# Design review: a nanobody against a Laceyella NUDIX domain-containing protein

The target is a NUDIX domain-containing protein from Laceyella.

Target sequence: MVFGDSKTCSFVVVGVHVLAVNEKGQVLLKQNGDRWEVPGSLLELGEELEDAARRGFFEETGLVMGSMRLVGVFSGKKYLFQFDDEQAYLVTAVYATSEIYGDFLEANRIQYFNLSQIPTVTEKTHLDFIERLRKQSLPGVCQ

Starting nanobody, numbered sequentially rather than by an antibody scheme: EVQLVESGGGLVQAGGSLRLSCVASGITLSNDMLAWYRQPPGNERDWVATIYYDRTVYADSVKGRFTVSRDNAKNTLYLQMNSLEPEDTATYYCWDFTHPIWGQGTLVTVSS

The predicted pose of the binder on its target:
Amino acid sequence: MVFGDSKTCSFVVVGVHVLAVNEKGQVLLKQNGDRWEVPGSLLELGEELEDAARRGFFEETGLVMGSMRLVGVFSGKKYLFQFDDEQAYLVTAVYATSEIYGDFLEANRIQYFNLSQIPTVTEKTHLDFIERLRKQSLPGVCQ
Amino acid sequence: EVQLVESGGGLVQAGGSLRLSCVASGITLSNDMLAWYRQPPGNERDWVATIYYDRTVYADSVKGRFTVSRDNAKNTLYLQMNSLEPEDTATYYCWDFTHPIWGQGTLVTVSS
Repeated sequence: MVFGDSKTCSFVVVGVHVLAVNEKGQVLLKQNGDRWEVPGSLLELGEELEDAARRGFFEETGLVMGSMRLVGVFSGKKYLFQFDDEQAYLVTAVYATSEIYGDFLEANRIQYFNLSQIPTVTEKTHLDFIERLRKQSLPGVCQ
Repeated sequence: EVQLVESGGGLVQAGGSLRLSCVASGITLSNDMLAWYRQPPGNERDWVATIYYDRTVYADSVKGRFTVSRDNAKNTLYLQMNSLEPEDTATYYCWDFTHPIWGQGTLVTVSS
């Protein structure tokens, strides 16, 4: 949904992100320029969220995920992005998977990181995704 | 009704080849992310290969021996299996991640 005139477009986009965690508990990040990011994509028209998550993850990493679970949906002021003469409001569904198959598409730009050693140049909103996953994995938290 | 029907399995000697087919009805496979899985006797299903548009990805255990492909005109997914090993013995299933329905599978038995 876009509000305002076409010159100062404000619109809402829906995204997906995937926290892929290996057997060592490390999270997969993809480098974009000098910044590390959680793999993700924007939802395409008519696409289901889980399909978008699997597609985006495959397109960005070359990896296939099996089962996934919803970590949470993220929204709010942190997800207002201004670039040039446009403003976008991202609402993003974040999924987690530990069923990861295949080889990296571009191995020098995709790495697993210990949750205690996430690069300082990681996208700030994506740190919220990682922290939410960490809290869900705490001992004593269950169904 | 959406159906995936696997065929082409059978008994083959180690070092031999088989070509599996998966014909879809009720859906169109083109553009979907498609995969082959296999279930060895007494074990869980394991991922084998994935095709999405013109990209293919393979499990390490089959890389270089298996080739996944599709024929959109026939609405069919293929798995060419060469240099078969006894460890490849399994029931093979095709999978469309957009339409998650399992077929009956096709049994491949590789004898030593």

All structures and outcomes here come from computation, and none has been measured.

## Round 1

The binder receives leucine in place of Met33 in CDR1 and serine in place of Thr98 in CDR3. Met33 rests against target Arg54 and Phe58, while Thr98 only grazes target Asp51.

As long as this pair is included, the binder is predicted to fall far short of the parent sequence, the best design so far. The variant has no reliable placement on the target and is dropped. Branched leucine may fit less well than flexible methionine, but the two substitutions cannot be judged separately.

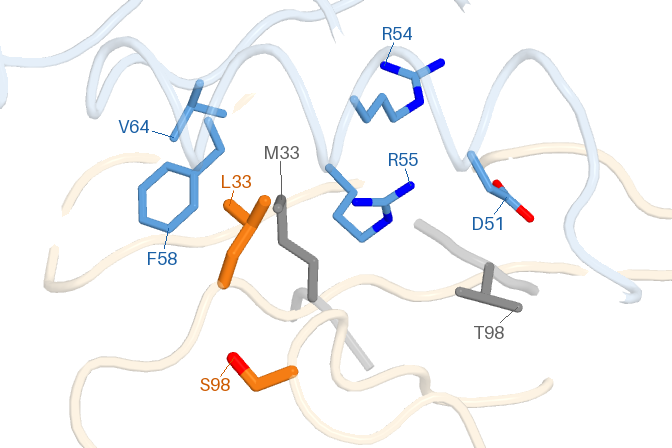
Leucine in place of Met33 and serine in place of Thr98, with old side chains gray, new ones orange, and target residues, including Asp51, Arg54 and Phe58, blue. In every panel, a dashed line is a polar contact in that particular model; the text goes by what most predictions agree on, which may be fewer bonds.

## Round 2

This round puts lysine in place of binder Arg55, a CDR2 residue lying against target Phe58 and Leu105.

The predicted binding outcome, compared with the parent sequence, is a loss. No dependable bound arrangement emerges, and arginine stays. Since lysine is also positive, charge alone seems insufficient. Arginine's longer reach and flat guanidinium group may suit the aromatic ring better.

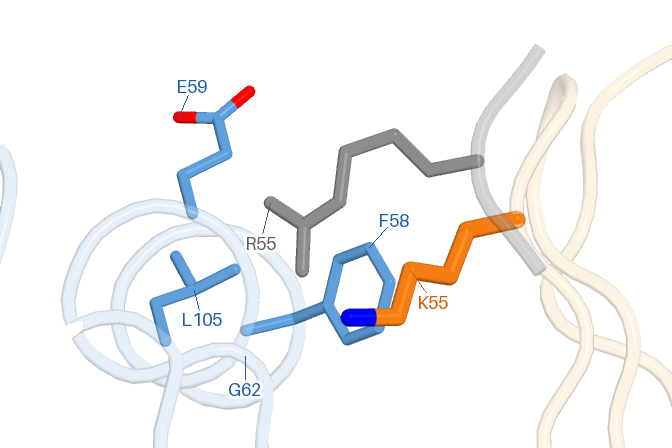
Lysine in place of binder Arg55, with target Phe58, Glu59, Gly62 and Leu105.

## Round 3

Here valine in place of binder Arg55 is examined, at the same contact with target Phe58 and Leu105.

Modelled binding is greatly diminished by it, and the parent sequence stands. The binder's placement is uncertain, but valine is probably too short to cover this patch, even though both are hydrophobic.

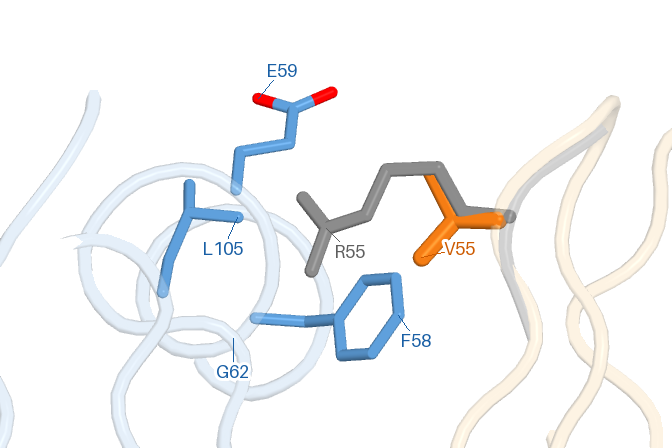
Valine in place of binder Arg55, overlaid on the parent's pose, with target Phe58, Glu59, Gly62 and Leu105.

## Round 4

The binder takes glutamate in place of Ser30 in CDR1 and asparagine in place of Thr98 in CDR3. Ser30 has no consistent partner on the target, and Thr98 brushes target Asp51.

The computed verdict on the pair is much improved binding, and the variant becomes the parent sequence. Asn98 now sits against target Asp51, while Glu30 makes no lasting contact. Asparagine's amide reaches farther than threonine's hydroxyl and could donate a hydrogen bond to the carboxylate. That is a plausible explanation, although neither substitution is tested alone.

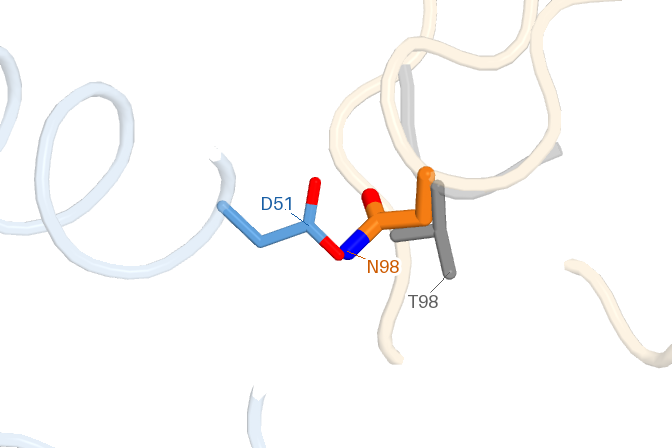
Asparagine in place of binder Thr98, with target Asp51.

## Round 5

The substitution is lysine in place of Tyr53, a residue of the binder's CDR2 with no stable target contact.

Relative to the parent sequence, the variant is predicted to bind better, so Lys53 is carried forward with Glu30 and Asn98. The lysine lightly touches target Glu59. Attraction between opposite charges, which needs no tight packing, may account for the gain.

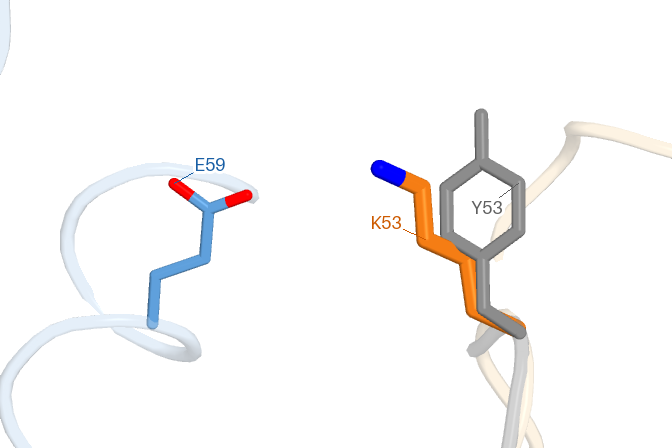
Lysine in place of binder Tyr53, with target Glu59.

## Round 6

Next comes glutamate in place of Asp54 in the binder's CDR2, where aspartate has no regular contact with the target.

With this substitution included, the binder is expected to track the parent sequence closely. Glutamate finds no partner either and preserves the charge, so the target probably sees little difference. Asp54 is retained.

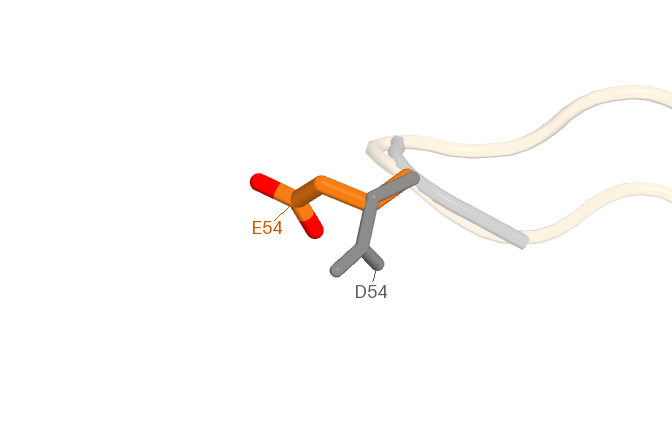
Glutamate in place of binder Asp54, with no target residue near enough to draw.

## Round 7

The binder gets glycine in place of Asn31 in CDR1 and glutamate in place of Pro100 in CDR3. Neither original residue steadily engages the target.

Set against the parent sequence, the computed binding outcome is a wash, and neither is adopted. The new residues also lack steady contacts, which may explain why changes that could loosen the loops have so little net effect.

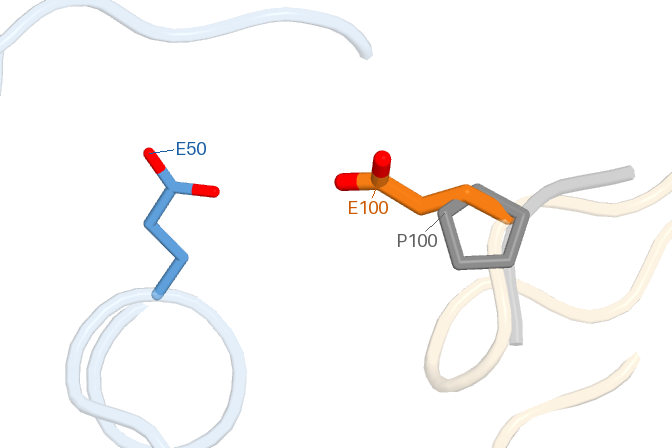
Glutamate in place of binder Pro100, with target Glu50.

## Round 8

This round examines tyrosine in place of Phe97 and alanine in place of Asn98, both in the binder's CDR3. Phe97 leans on target Arg54 and Val64, and Asn98 on target Asp51.

Predicted binding is diminished by the pair, which is set aside. Tyr97 keeps the Arg54 contact but loses Val64, and Ala98 only skims Asp51. A hydroxyl may be unwelcome beside nonpolar valine, and alanine lacks asparagine's reach and polarity. Either or both could be responsible.

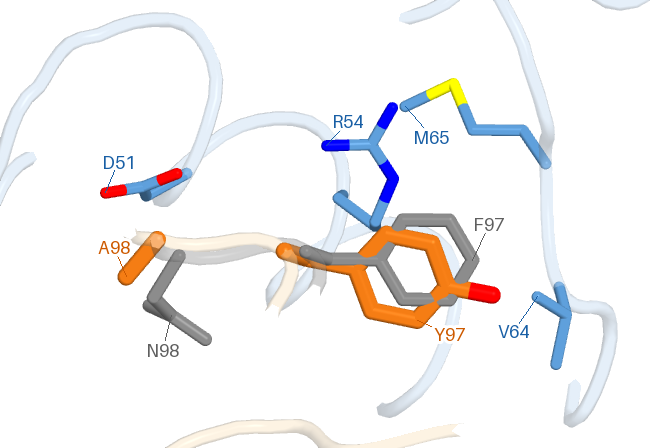
Tyrosine in place of binder Phe97 and alanine in place of Asn98, with target Asp51, Arg54, Val64 and Met65.

## Round 9

The binder's CDR2 receives arginine in place of Tyr52 and tryptophan in place of Arg55. Tyr52 lies against the target's own Arg55 and Phe58, while binder Arg55 meets target Phe58 and Leu105.

The verdict is sharply reduced binding in the prediction, and both substitutions are discarded. Without a trustworthy bound structure, the cause is open. Arg52 might be repelled by target Arg55, or the rigid tryptophan might fit poorly beside Phe58.

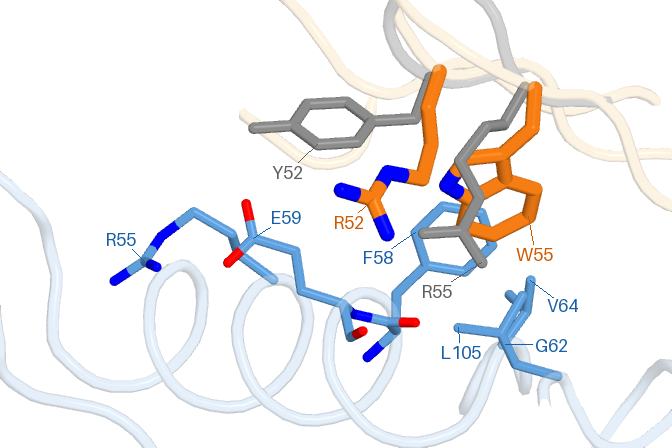
Arginine in place of binder Tyr52 and tryptophan in place of binder Arg55, overlaid on the parent's pose, with target residues including Arg55, Phe58 and Leu105.

## Round 10

Glutamate in place of binder Pro100 now appears alone, at a CDR3 position lacking a steady target contact.

Relative to the parent sequence, modelled binding is about the same, and proline stays. Glu100 again gains no partner. Taken with round 7, this suggests that glycine in place of Asn31 is also roughly neutral.

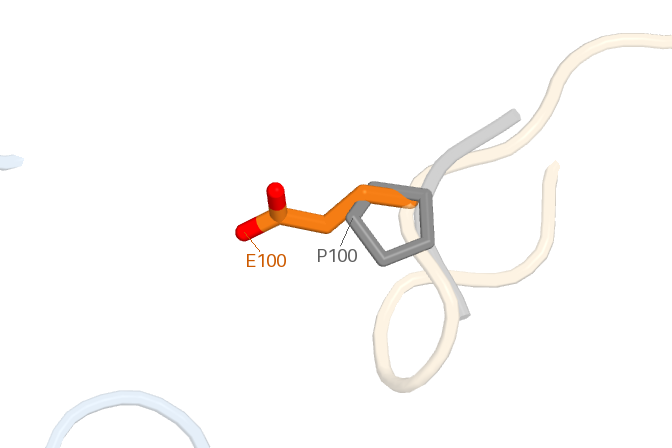
Glutamate in place of binder Pro100, with no target residue within drawing range.

## Round 11

The binder takes phenylalanine in place of Val57, a CDR2 residue nestled against target Phe58.

As long as it carries this substitution, the binder is expected to underperform the parent sequence by a wide margin. It cannot be positioned on the target with confidence, and valine is kept. The likely reason is crowding, since a space that suits valine may not admit an aromatic ring.

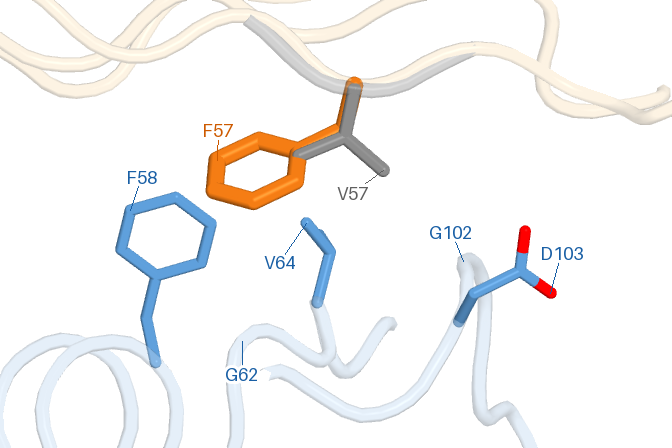
Phenylalanine in place of binder Val57, overlaid on the parent's pose, with target Phe58, Gly62, Val64, Gly102 and Asp103.

## Round 12

This round puts alanine in place of Thr56 in the binder's CDR2. The threonine makes no persistent target contact.

With the parent sequence as the point of comparison, the predicted outcome is a wash, and Thr56 remains. Alanine makes no steady contact either. This side chain appears to matter little, despite lying between two sensitive positions.

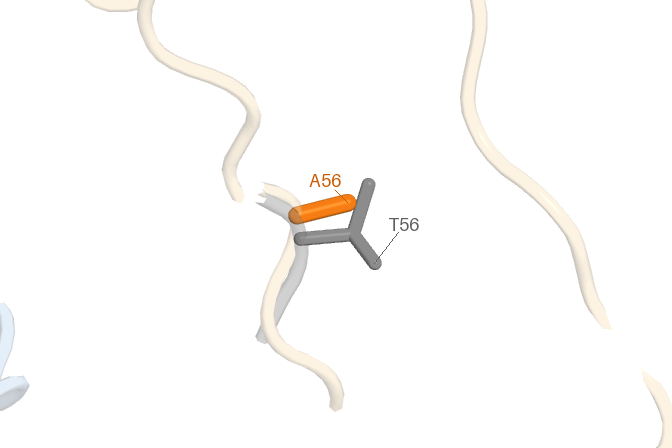
Alanine in place of binder Thr56, with no target residue close enough to show.

## Round 13

Here aspartate in place of Tyr52 in CDR2 is examined with histidine in place of Asn98 in CDR3. Binder Tyr52 contacts target Arg55 and Phe58, and Asn98 contacts target Asp51.

Computed binding is severely diminished, no convincing complex emerges, and the parent sequence stands. Aspartate could in principle pair with target Arg55, but it gives up tyrosine's broad packing surface. The bulkier histidine may also contribute to the loss.

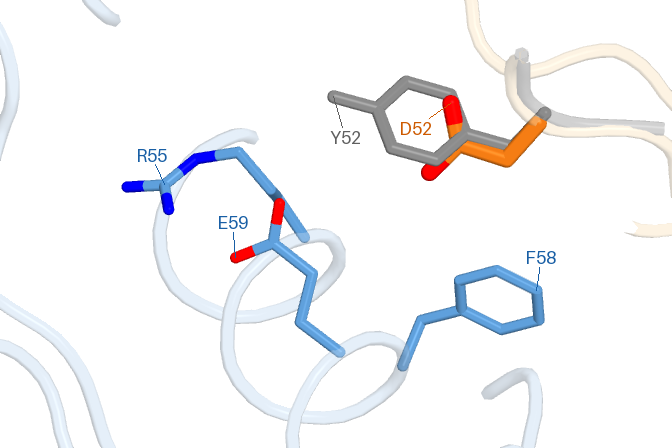
Aspartate in place of binder Tyr52, overlaid on the parent's pose, with target Arg55, Phe58 and Glu59.

## Round 14

The binder combines glutamate in place of Asp54 with alanine in place of Thr56, at CDR2 positions without regular target partners.

The modelled verdict is essentially unchanged binding, and the pair is not carried forward. Neither new residue settles against the target, consistent with how each behaves alone.

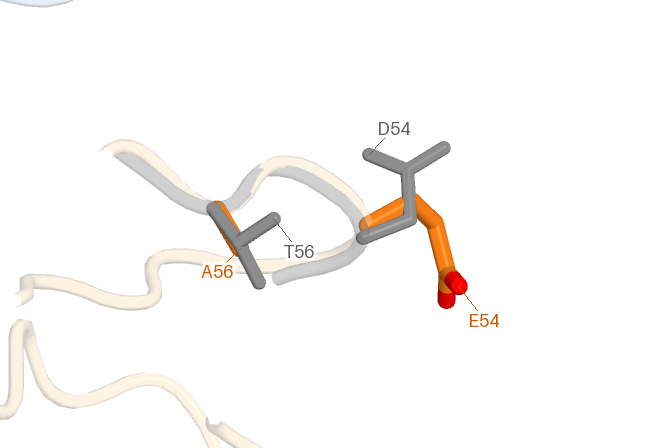
Glutamate in place of binder Asp54 and alanine in place of Thr56, with no target residue near enough to draw.

## Round 15

The binder receives arginine in place of Met33 in CDR1 and tyrosine in place of Arg55 in CDR2. Both original residues touch target Phe58, with the methionine also meeting target Arg54 and the arginine target Leu105.

Relative to the parent sequence, the variant is predicted to bind far worse and is dropped. Its bound position is unresolved. Arg33 would bring positive charge near target Arg54, and tyrosine may not reproduce arginine's fit, but their effects cannot be separated.

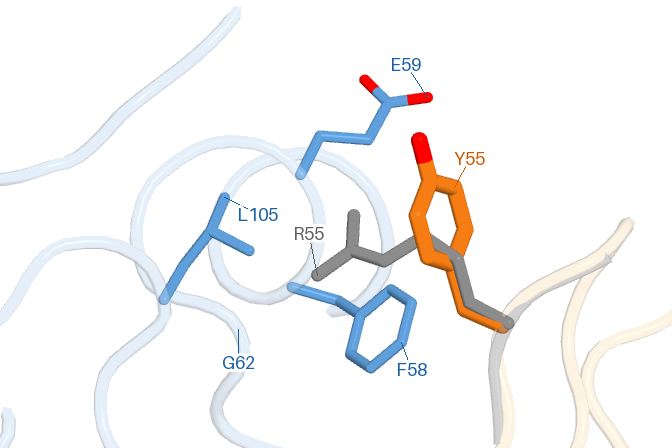
Tyrosine in place of binder Arg55, overlaid on the parent's pose, with target Phe58, Glu59, Gly62 and Leu105.

## The best design and what the target wants

The best design has glutamate in place of Ser30, lysine in place of Tyr53 and asparagine in place of Thr98. It is predicted to bind far better than the starting nanobody, with a confidently modelled interface.

Final sequence: EVQLVESGGGLVQAGGSLRLSCVASGITLENDMLAWYRQPPGNERDWVATIYKDRTVYADSVKGRFTVSRDNAKNTLYLQMNSLEPEDTATYYCWDFNHPIWGQGTLVTVSS

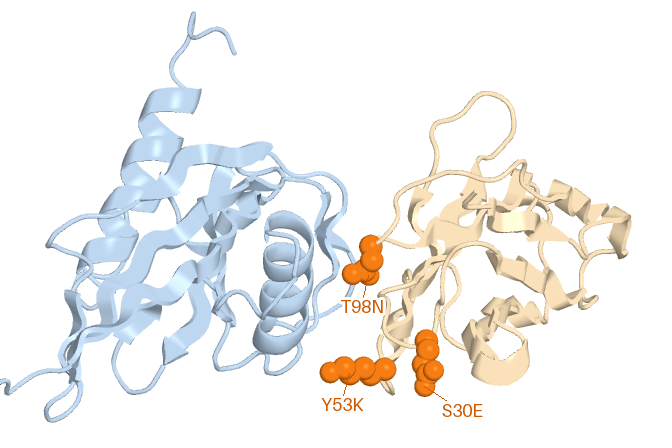
The whole final complex, with the target pale blue, the binder pale orange and the side chains that differ from the start as orange spheres.

The predictions favor a close fit around target Phe58, supplied by the binder's flexible Met33, aromatic Tyr52, long Arg55 and small Val57. The evidence is firmest for Arg55 and Val57, where single substitutions lower predicted binding. Met33 and Tyr52 change only in paired substitutions, as does Phe97, whose nonpolar ring spans target Arg54 and Val64.

Other modelled contacts remain untested. Binder Thr50 meets target Val64, framework Trp47 lies against target Tyr101 and Gly102, and framework Lys63 forms a salt bridge with target Asp103. Binder Asp60 also sits near Asp103, a possible source of repulsion.

At the target's acidic residues, the predictions favor complementary partners: positive Lys53 near Glu59, and polar Asn98 against Asp51, the latter supported only in combination with Glu30. Binder positions 31, 54, 56 and 100 tolerate the substitutions tried but gain nothing from them. The predictions argue against shortening binder Arg55 or putting a bulky ring at position 57 and, more tentatively, against removing the ring at position 52 or facing target Arg54 and Arg55 with more positive charge.